Q: What is the target?

A: It is a Streptomyces protein containing a histidine kinase/HSP90-like ATPase domain, and its partner here is a 74-residue helical minibinder. Every structure and outcome discussed is computed, with no experimental confirmation.

Q: Here is the target sequence: MTFAPLALPPPPAALTLERRLTIRSLLPPRDAQAARIQALTCMATFGWPDPLGLAVATVDHLVRNASQFGRCADKEIGLRIARTEADDLLIDVTDHNPEFPSFEQAAAGFLGKGLWRIAQYGGVVSWHPHECGLGKTVRAVLRGDRS

And here is the starting binder: MKEEALKILRKTLKEFEELLKKYPKFKKPHKHIIRVAKYAINGSKQDVSDEEILQYVKIAINALEKSIKEIKNS

Here is the predicted structure of the unmutated complex.
């Protein structure tokens, strides 16, 4: 299934747990490492067990993209990791570039498998520019084990 | 050294798994802790720096010890 960007703000999610973090951006590999460590900490605290590898990999990919393409030099990358009432995991990454022209190609797997993989596991990837025009948020919603 | 840290993690995980066998009602609410510990162990077998592995191990051991304490105090 191929994602298409929606020209609308994402709906507010009903959250049961939330962790908001910032990462002072230095270099993509270091920023992604910091994000992976925070993701594992959140998974240990939140009690959201499946799929743990996908959750950490998703955080890694979104933060690496923000670090690399998000105009974050000497600025902070925003990271939200949350559980919803439906026991889904919500990951928001905020950067300082209001544009994502390659989103469709990335979601379809033409620019690597990071975003594409989310849909293969039944998740949803989306993004929206901020109303202020100074950045964007990229959102992944990962399905938890509903059984 | 990461080998020593991983040995401690594996031992703690084994103790936790044995505790869950003794008290099965705690298996479901603590399943995620086992997943975190196994993730940290698996990372040591991949191209992940020793520094990052040590942080994963610290997270996992802290989570395991907290859960062991909660079960023993219940």
């Amino acid at each position: 299934m191929t994602f298409a960007p929606l020209a609308l703000p994402p709906p507010p999610a009903a959250l049961t747990l939330e962790r908001r973090l910032t990462i002072r951006s230095l270099l993509p590999p270091r920023d992604a490492q910091a994000a992976r460590i925070q993701a594992l900490t959140c998974m240990a605290t939140f009690g959201w067990p499946d799929p743990l590898g996908l959750a950490v990999a998703t955080v890694d990919h979104l933060v690496r993209n923000a670090s690399q393409f998000g105009r974050c030099a000497d600025k902070e990358i925003g990271l939200r990791i949350a559980r919803t009432e439906a026991d889904d995991l919500l990951i928001d990454v905020t950067d300082h570039n209001p544009e994502f022209p390659s989103f469709e190609q990335a979601a379809a797997g033409f620019l690597g498998k990071g975003l594409w993989r989310i849909a293969q596991y039944g998740g949803v990837v989306s993004w929206h520019p901020h109303e202020c025009g100074l950045g964007k948020t990229v959102r992944a919603v990962l399905r938890g084990d509903r059984s | 050294m990461k080998e020593e840290a991983l040995k401690i993690l594996r031992k703690t995980l084994k103790e936790f798994e044995e505790l869950l066998k003794k008290y099965p009602k705690f298996k479901k609410p603590h399943k995620h802790i086992i997943r975190v510990a196994k993730y940290a162990i698996n990372g040591s077998k991949q191209d992940v720096s020793d520094e990052e592995i040590l942080q994963y191990v610290k997270i996992a051991i802290n989570a395991l010890e907290k859960s062991i304490k909660e079960i023993k105090n219940s």

Where do they meet?

A: Two binder helices lie against a helical surface of the target and a neighbouring loop. On one, the binder's His32, Arg35, Val36 and Tyr39 cover a patch that includes the target's Leu40, Ala44 and Asp50. On the other, the binder's Glu52, Gln55, Tyr56 and Ile59 meet the target's Gln33, Arg36, Ile37, Leu40 and Thr41. Each round modifies the parent sequence, meaning the best design so far, and is compared with it.

Q: The opening round is V36I+Y56L. Both original residues touch the target's Leu40, and the binder's Val36 also meets its Ala44. What happens?

A: Predicted binding is much weaker, with no reliable placement of the binder. Both replacements are hydrophobic, so shape may matter here as well as oiliness. The parent sequence stays.

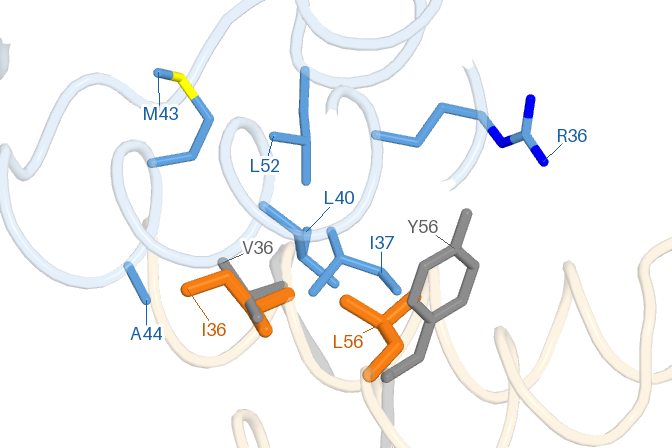
V36I+Y56L overlaid on the parent's pose near the target's Leu40 and Ala44, with old side chains gray, new ones orange and target residues blue. In every panel, a dashed line is a polar contact in that particular model; some don't hold up in repeat predictions, and the text doesn't count them.

Q: What about E52P+Y56V+I59V? The binder's Glu52 forms a salt bridge with the target's Arg36, while its Tyr56 and Ile59 rest on the target's Leu40.

A: This is expected to hurt badly, and the binder's position becomes uncertain. Proline removes the charge and can distort a helix, while the valines have less reach. Any of these could contribute.

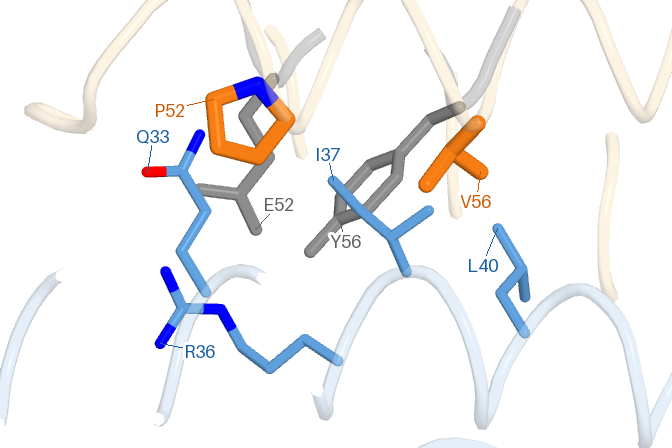
E52P+Y56V overlaid on the parent's pose beside the target's Gln33, Arg36 and Leu40.

Q: In V36L+Q55V+I59W, the original residues touch the target's Leu40 and Ala44, its Ile37, and its Leu40 and Thr41, respectively. How does that fare?

A: It underperforms in silico by a wide margin, yielding no dependable complex. Leucine and especially tryptophan may crowd the surface around the target's Leu40.

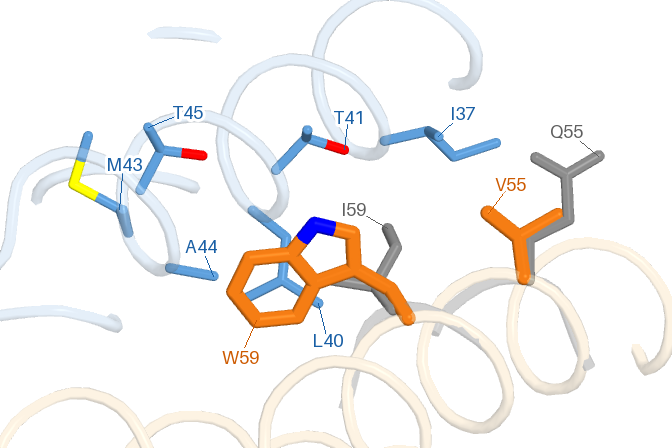
I59W+Q55V overlaid on the parent's pose by the target's Ile37, Leu40 and Thr41.

Q: E52S+Q55N+Y56F changes the residues facing the target's Arg36, Ile37 and Leu40, in that order. What is the result?

A: The modelled interaction gets far weaker, and no clear arrangement emerges. Serine cannot make the salt bridge, asparagine is shorter than glutamine, and phenylalanine lacks the hydroxyl. Their effects cannot be separated.

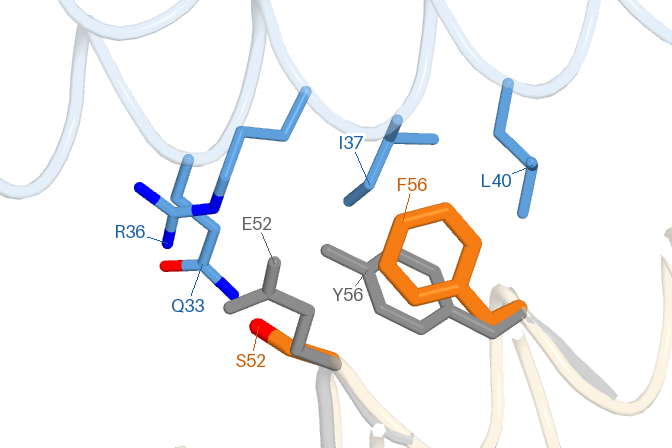
Y56F+E52S overlaid on the parent's pose near the target's Arg36, Ile37 and Leu40.

Q: Consider I34V+R35N+Y39F. The binder's Ile34 has no lasting contact, its Arg35 pairs with the target's Asp50, and its Tyr39 lies on the target's Leu40, Leu52 and Val56.

A: Predicted binding is stronger, and this becomes the parent sequence. The binder's Asn35 hydrogen-bonds to the backbone of the target's Pro49 and Asp50. Phe39 keeps the tyrosine's partners, the binder's Val36 now reaches the target's Leu52, and Val34 stays off the interface. Backbone bonding and a purely nonpolar ring plausibly suit these patches, though no single mutation can be credited.

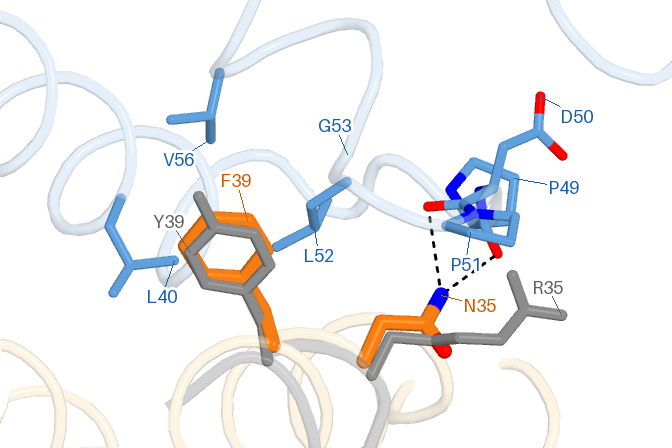
Y39F+R35N with the target's Leu40, Pro49, Asp50, Leu52 and Val56.

Q: Y56I+I59Q replaces two residues that lean on the target's Leu40, the latter also on its Thr41. What follows?

A: The pair is predicted to be very harmful, leaving the docking unresolved. Losing a ring and putting a polar amide beside a leucine probably makes for poorer hydrophobic packing.

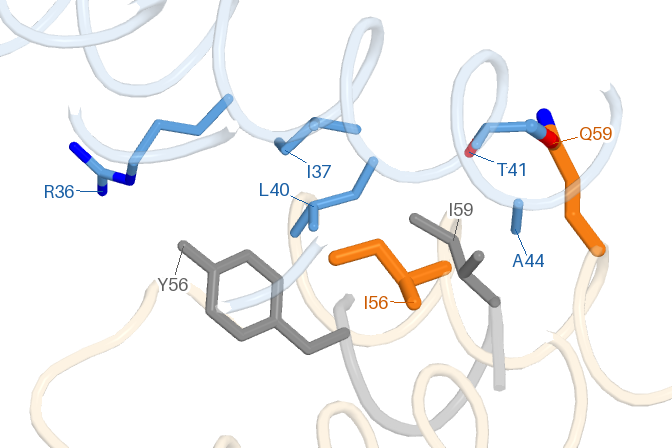
I59Q+Y56I near the target's Ile37, Leu40 and Thr41.

Q: And N35S+E52Q? The binder's Asn35 bonds to the target's loop backbone, and its Glu52 touches the target's Gln33 and Ile37 while pairing with Arg36.

A: Predicted binding is far weaker, without a trustworthy bound structure. Glutamine keeps glutamate's size but loses its charge, which suggests the salt bridge matters. Serine may also be too short to reach the loop.

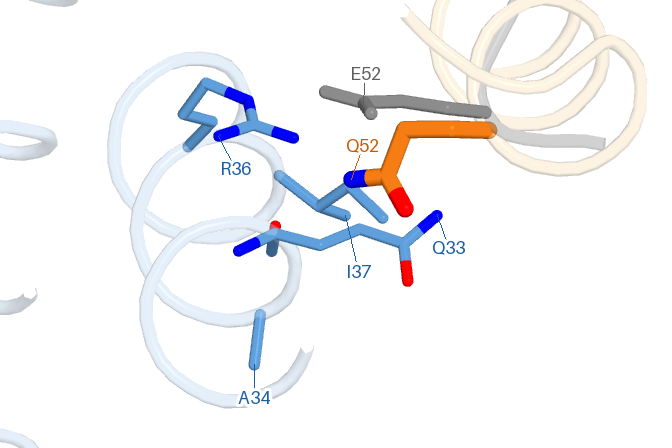
E52Q overlaid on the parent's pose beside the target's Gln33, Arg36 and Ile37.

Q: N35Y+F39L+I59H alters the loop contact, the ring on the target's Leu40, Leu52 and Val56, and the isoleucine on its Leu40 and Thr41. How does it compare?

A: It underperforms severely in silico, and the binder finds no settled position. Leucine offers less surface than phenylalanine and histidine is more polar than isoleucine, so the tyrosine need not be responsible.

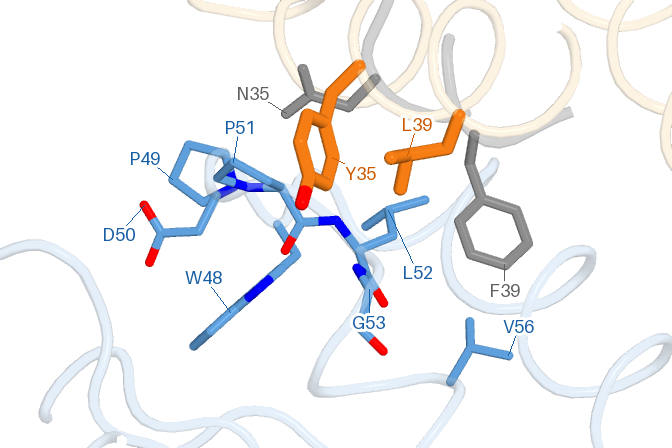
N35Y+F39L overlaid on the parent's pose by the target's Pro49, Asp50, Leu52 and Val56.

Q: What does I33W+F39K do? The binder's Ile33 only grazes the target's Ala44, while its Phe39 covers the target's hydrophobic patch.

A: It is expected to hurt greatly, with no convincing complex. Lysine would bring a charge against the target's leucines and valine, and the bulky tryptophan might disturb the binder's own packing.

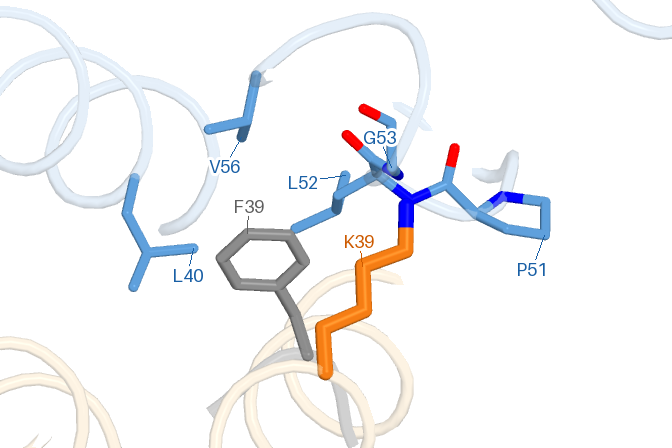
F39K overlaid on the parent's pose near the target's Leu40, Leu52 and Val56.

Q: F39H+E52Y replaces that same phenylalanine and the glutamate paired with the target's Arg36. What is the prediction?

A: The modelled interaction gets much weaker, and the binding geometry is undetermined. Histidine is a polar ring for an oily patch, and tyrosine has no negative charge to offer the arginine. Either could be costly.

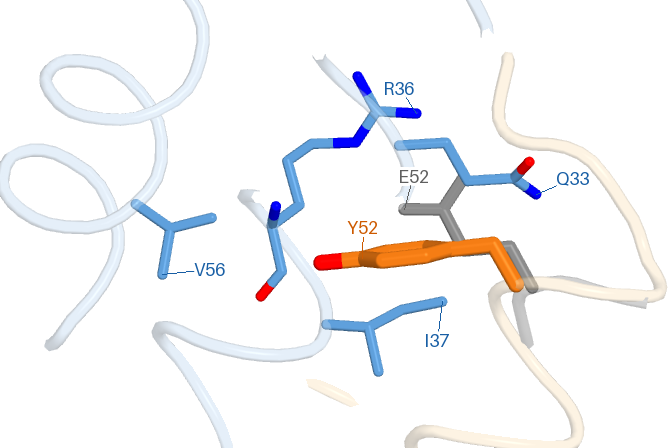
E52Y overlaid on the parent's pose beside the target's Gln33, Arg36 and Ile37.

Q: In M1S+K38E, neither the binder's terminal Met1 nor its helical Lys38 touches the target consistently. What comes of it?

A: The pair is predicted to be helpful and is carried into the parent sequence. Neither new residue makes steady contact either, so the interface contacts do not explain the gain.

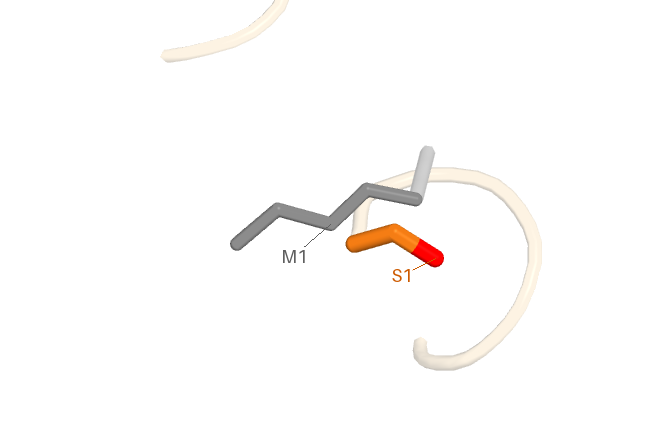
M1S, with no target residue close enough to be drawn.

Q: How about F39W+I59V? The phenylalanine sits on the target's Leu40, Leu52 and Val56, and the isoleucine on its Leu40 and Thr41.

A: Predicted binding is much weaker. Trp39 keeps the old partners and adds the target's Gly53, but Val59 loses the target's Thr41. The binder's Asn35 also loses its bond to the target's Asp50, and the binder's Val36 leaves the target's Leu52. The larger ring may push its helix out of place, or the valine may simply fall short.

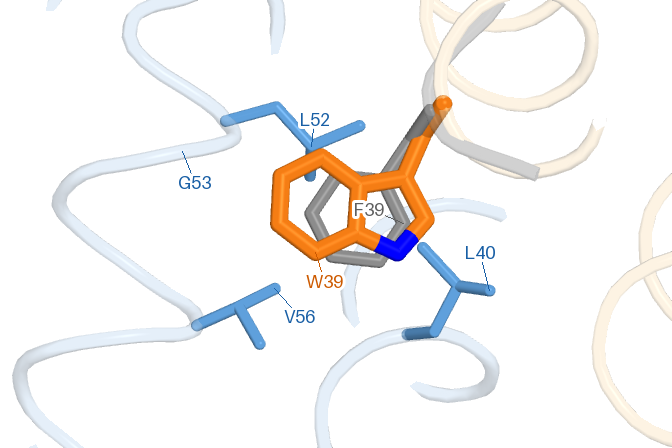
F39W with the target's Leu40, Leu52, Gly53 and Val56.

Q: N35G+S67A changes the asparagine bonded to the backbone of the target's Pro49 and Asp50, plus a serine with no regular target contact. What happens?

A: The variant underperforms in silico and is dropped. Gly35 loses those hydrogen bonds and merely brushes the target's Leu52, while Ala67 remains off the interface. The missing side chain is the likelier cause, and glycine also tends to loosen helices.

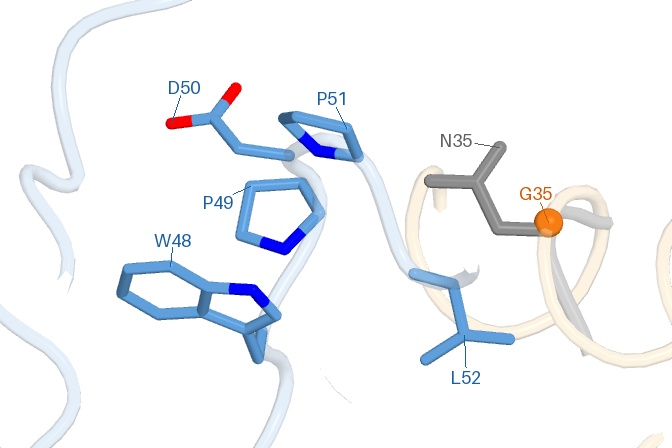
N35G beside the target's Pro49, Asp50 and Leu52.

Q: E52K+I59L swaps the partner of the target's Arg36 and the isoleucine on its Leu40 and Thr41. How does that go?

A: It is predicted to be strongly harmful, and no bound arrangement can be trusted. Lysine would face a like charge where there was attraction, although leucine's different branching could also contribute.

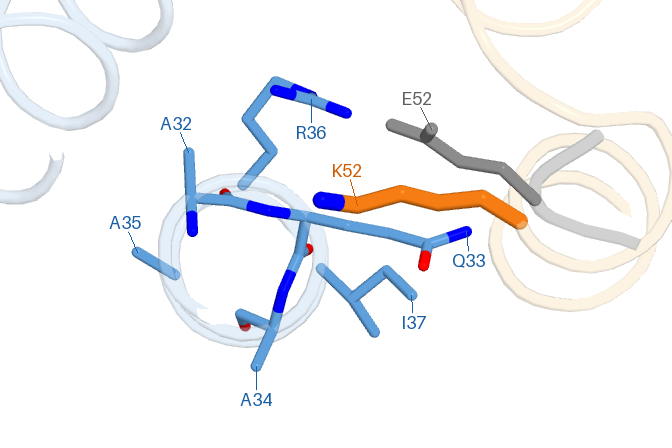
E52K overlaid on the parent's pose near the target's Gln33, Arg36 and Ile37.

Q: Take N35F+G43S+S49A. The binder's Asn35 bonds to the target's loop, its Gly43 has no steady partner, and its Ser49 just skims the target's Gln33.

A: The modelled interaction gets stronger, giving a new parent sequence. Phe35 lies against the target's Pro49, Asp50 and Pro51, while Ser43 and Ala49 make no lasting contact. Aromatic rings often pack well on prolines, which may explain the gain, though the mutations arrive together.

The interface also shifts. The binder's His32 gains the target's Pro49, its Val36 gains the target's Met43, and its Tyr56 hydrogen-bonds to the target's Arg36. Meanwhile its Val36 and Phe39 leave the target's Leu52, and its Glu52 leaves the target's Ile37.

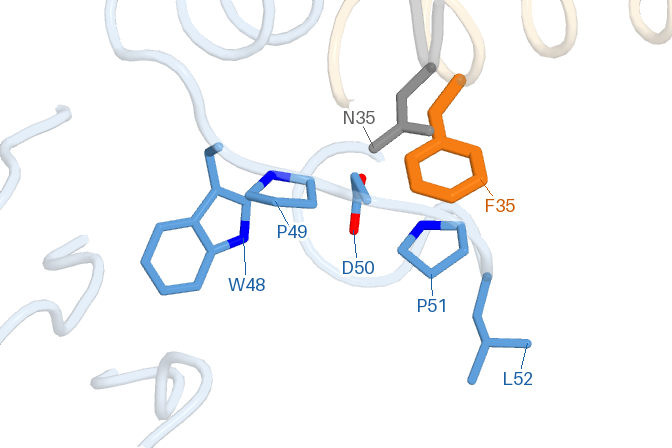
N35F with the target's Pro49, Asp50 and Pro51.

Q: What about H32F+F39L+E52F? The histidine bonds to the backbone of the target's Ala44 and touches its Gly47 and Pro49. The phenylalanine covers the target's Leu40 and Val56, and the glutamate pairs with its Arg36.

A: These mutations are expected to hurt substantially, leaving the complex ill defined. The new side chains can supply neither the hydrogen bond nor the salt bridge, and leucine probably covers less of the patch.

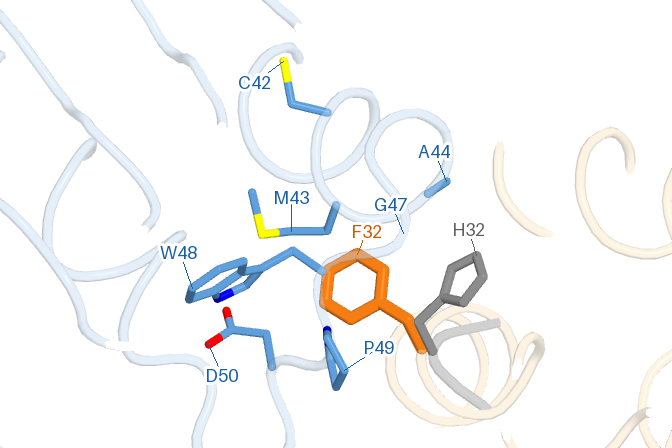
H32F overlaid on the parent's pose by the target's Ala44, Gly47 and Pro49.

Q: In I33V+Y56I+I59F, the binder's Ile33 lightly touches the target's Ala44. Its Tyr56 and Ile59 both meet the target's Ile37 and Leu40, and the tyrosine also bonds to the target's Arg36. What is the outcome?

A: Predicted binding is far weaker, with no credible docking. Isoleucine cannot make the tyrosine's hydrogen bond, and a ring at position 59 may fit poorly.

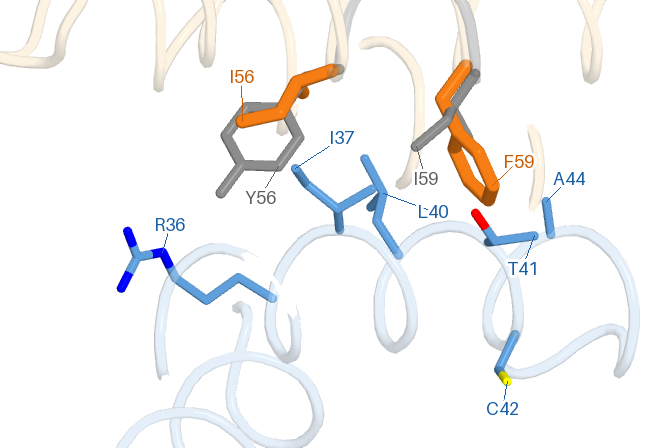
I59F+Y56I overlaid on the parent's pose near the target's Arg36, Ile37 and Leu40.

Q: Which design is best overall?

A: It is the one carrying M1S+I34V+N35F+K38E+Y39F+G43S+S49A, where Phe35 arrives by way of R35N. It greatly outperforms the start in silico, and its interface is predicted with confidence.

Its sequence is: SKEEALKILRKTLKEFEELLKKYPKFKKPHKHIVFVAEFAINSSKQDVADEEILQYVKIAINALEKSIKEIKNS

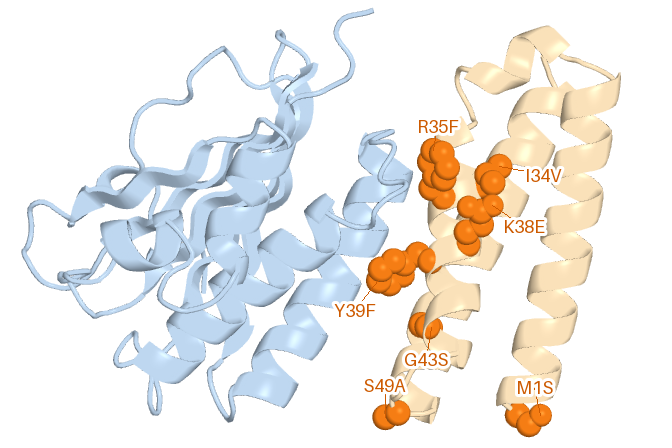
The final complex, with the target pale blue, the binder pale orange and side chains that differ from the start as orange spheres.

Q: What does this target want from a binder?

A: The predictions favor a close hydrophobic fit around the target's Leu40, supplied by the binder's Val36, Phe39, Tyr56 and Ile59, with the binder's Gln55 beside the target's Ile37. Polar contacts flank that core: the binder's His32 bonds to the backbone of the target's Ala44, and its Glu52 and Tyr56 engage the target's Arg36. Binder position 35 appears more flexible, with asparagine bonding to the target's loop or, in the best design, phenylalanine packing against its prolines.

The predictions argue against losing the negative charge at binder position 52, putting polar residues or tryptophan at 39 or 59, using glycine at 35, and reshaping 36, 56 or 59 even conservatively. Because every round combines mutations, these preferences are inferred from patterns and remain uncertain for any single position.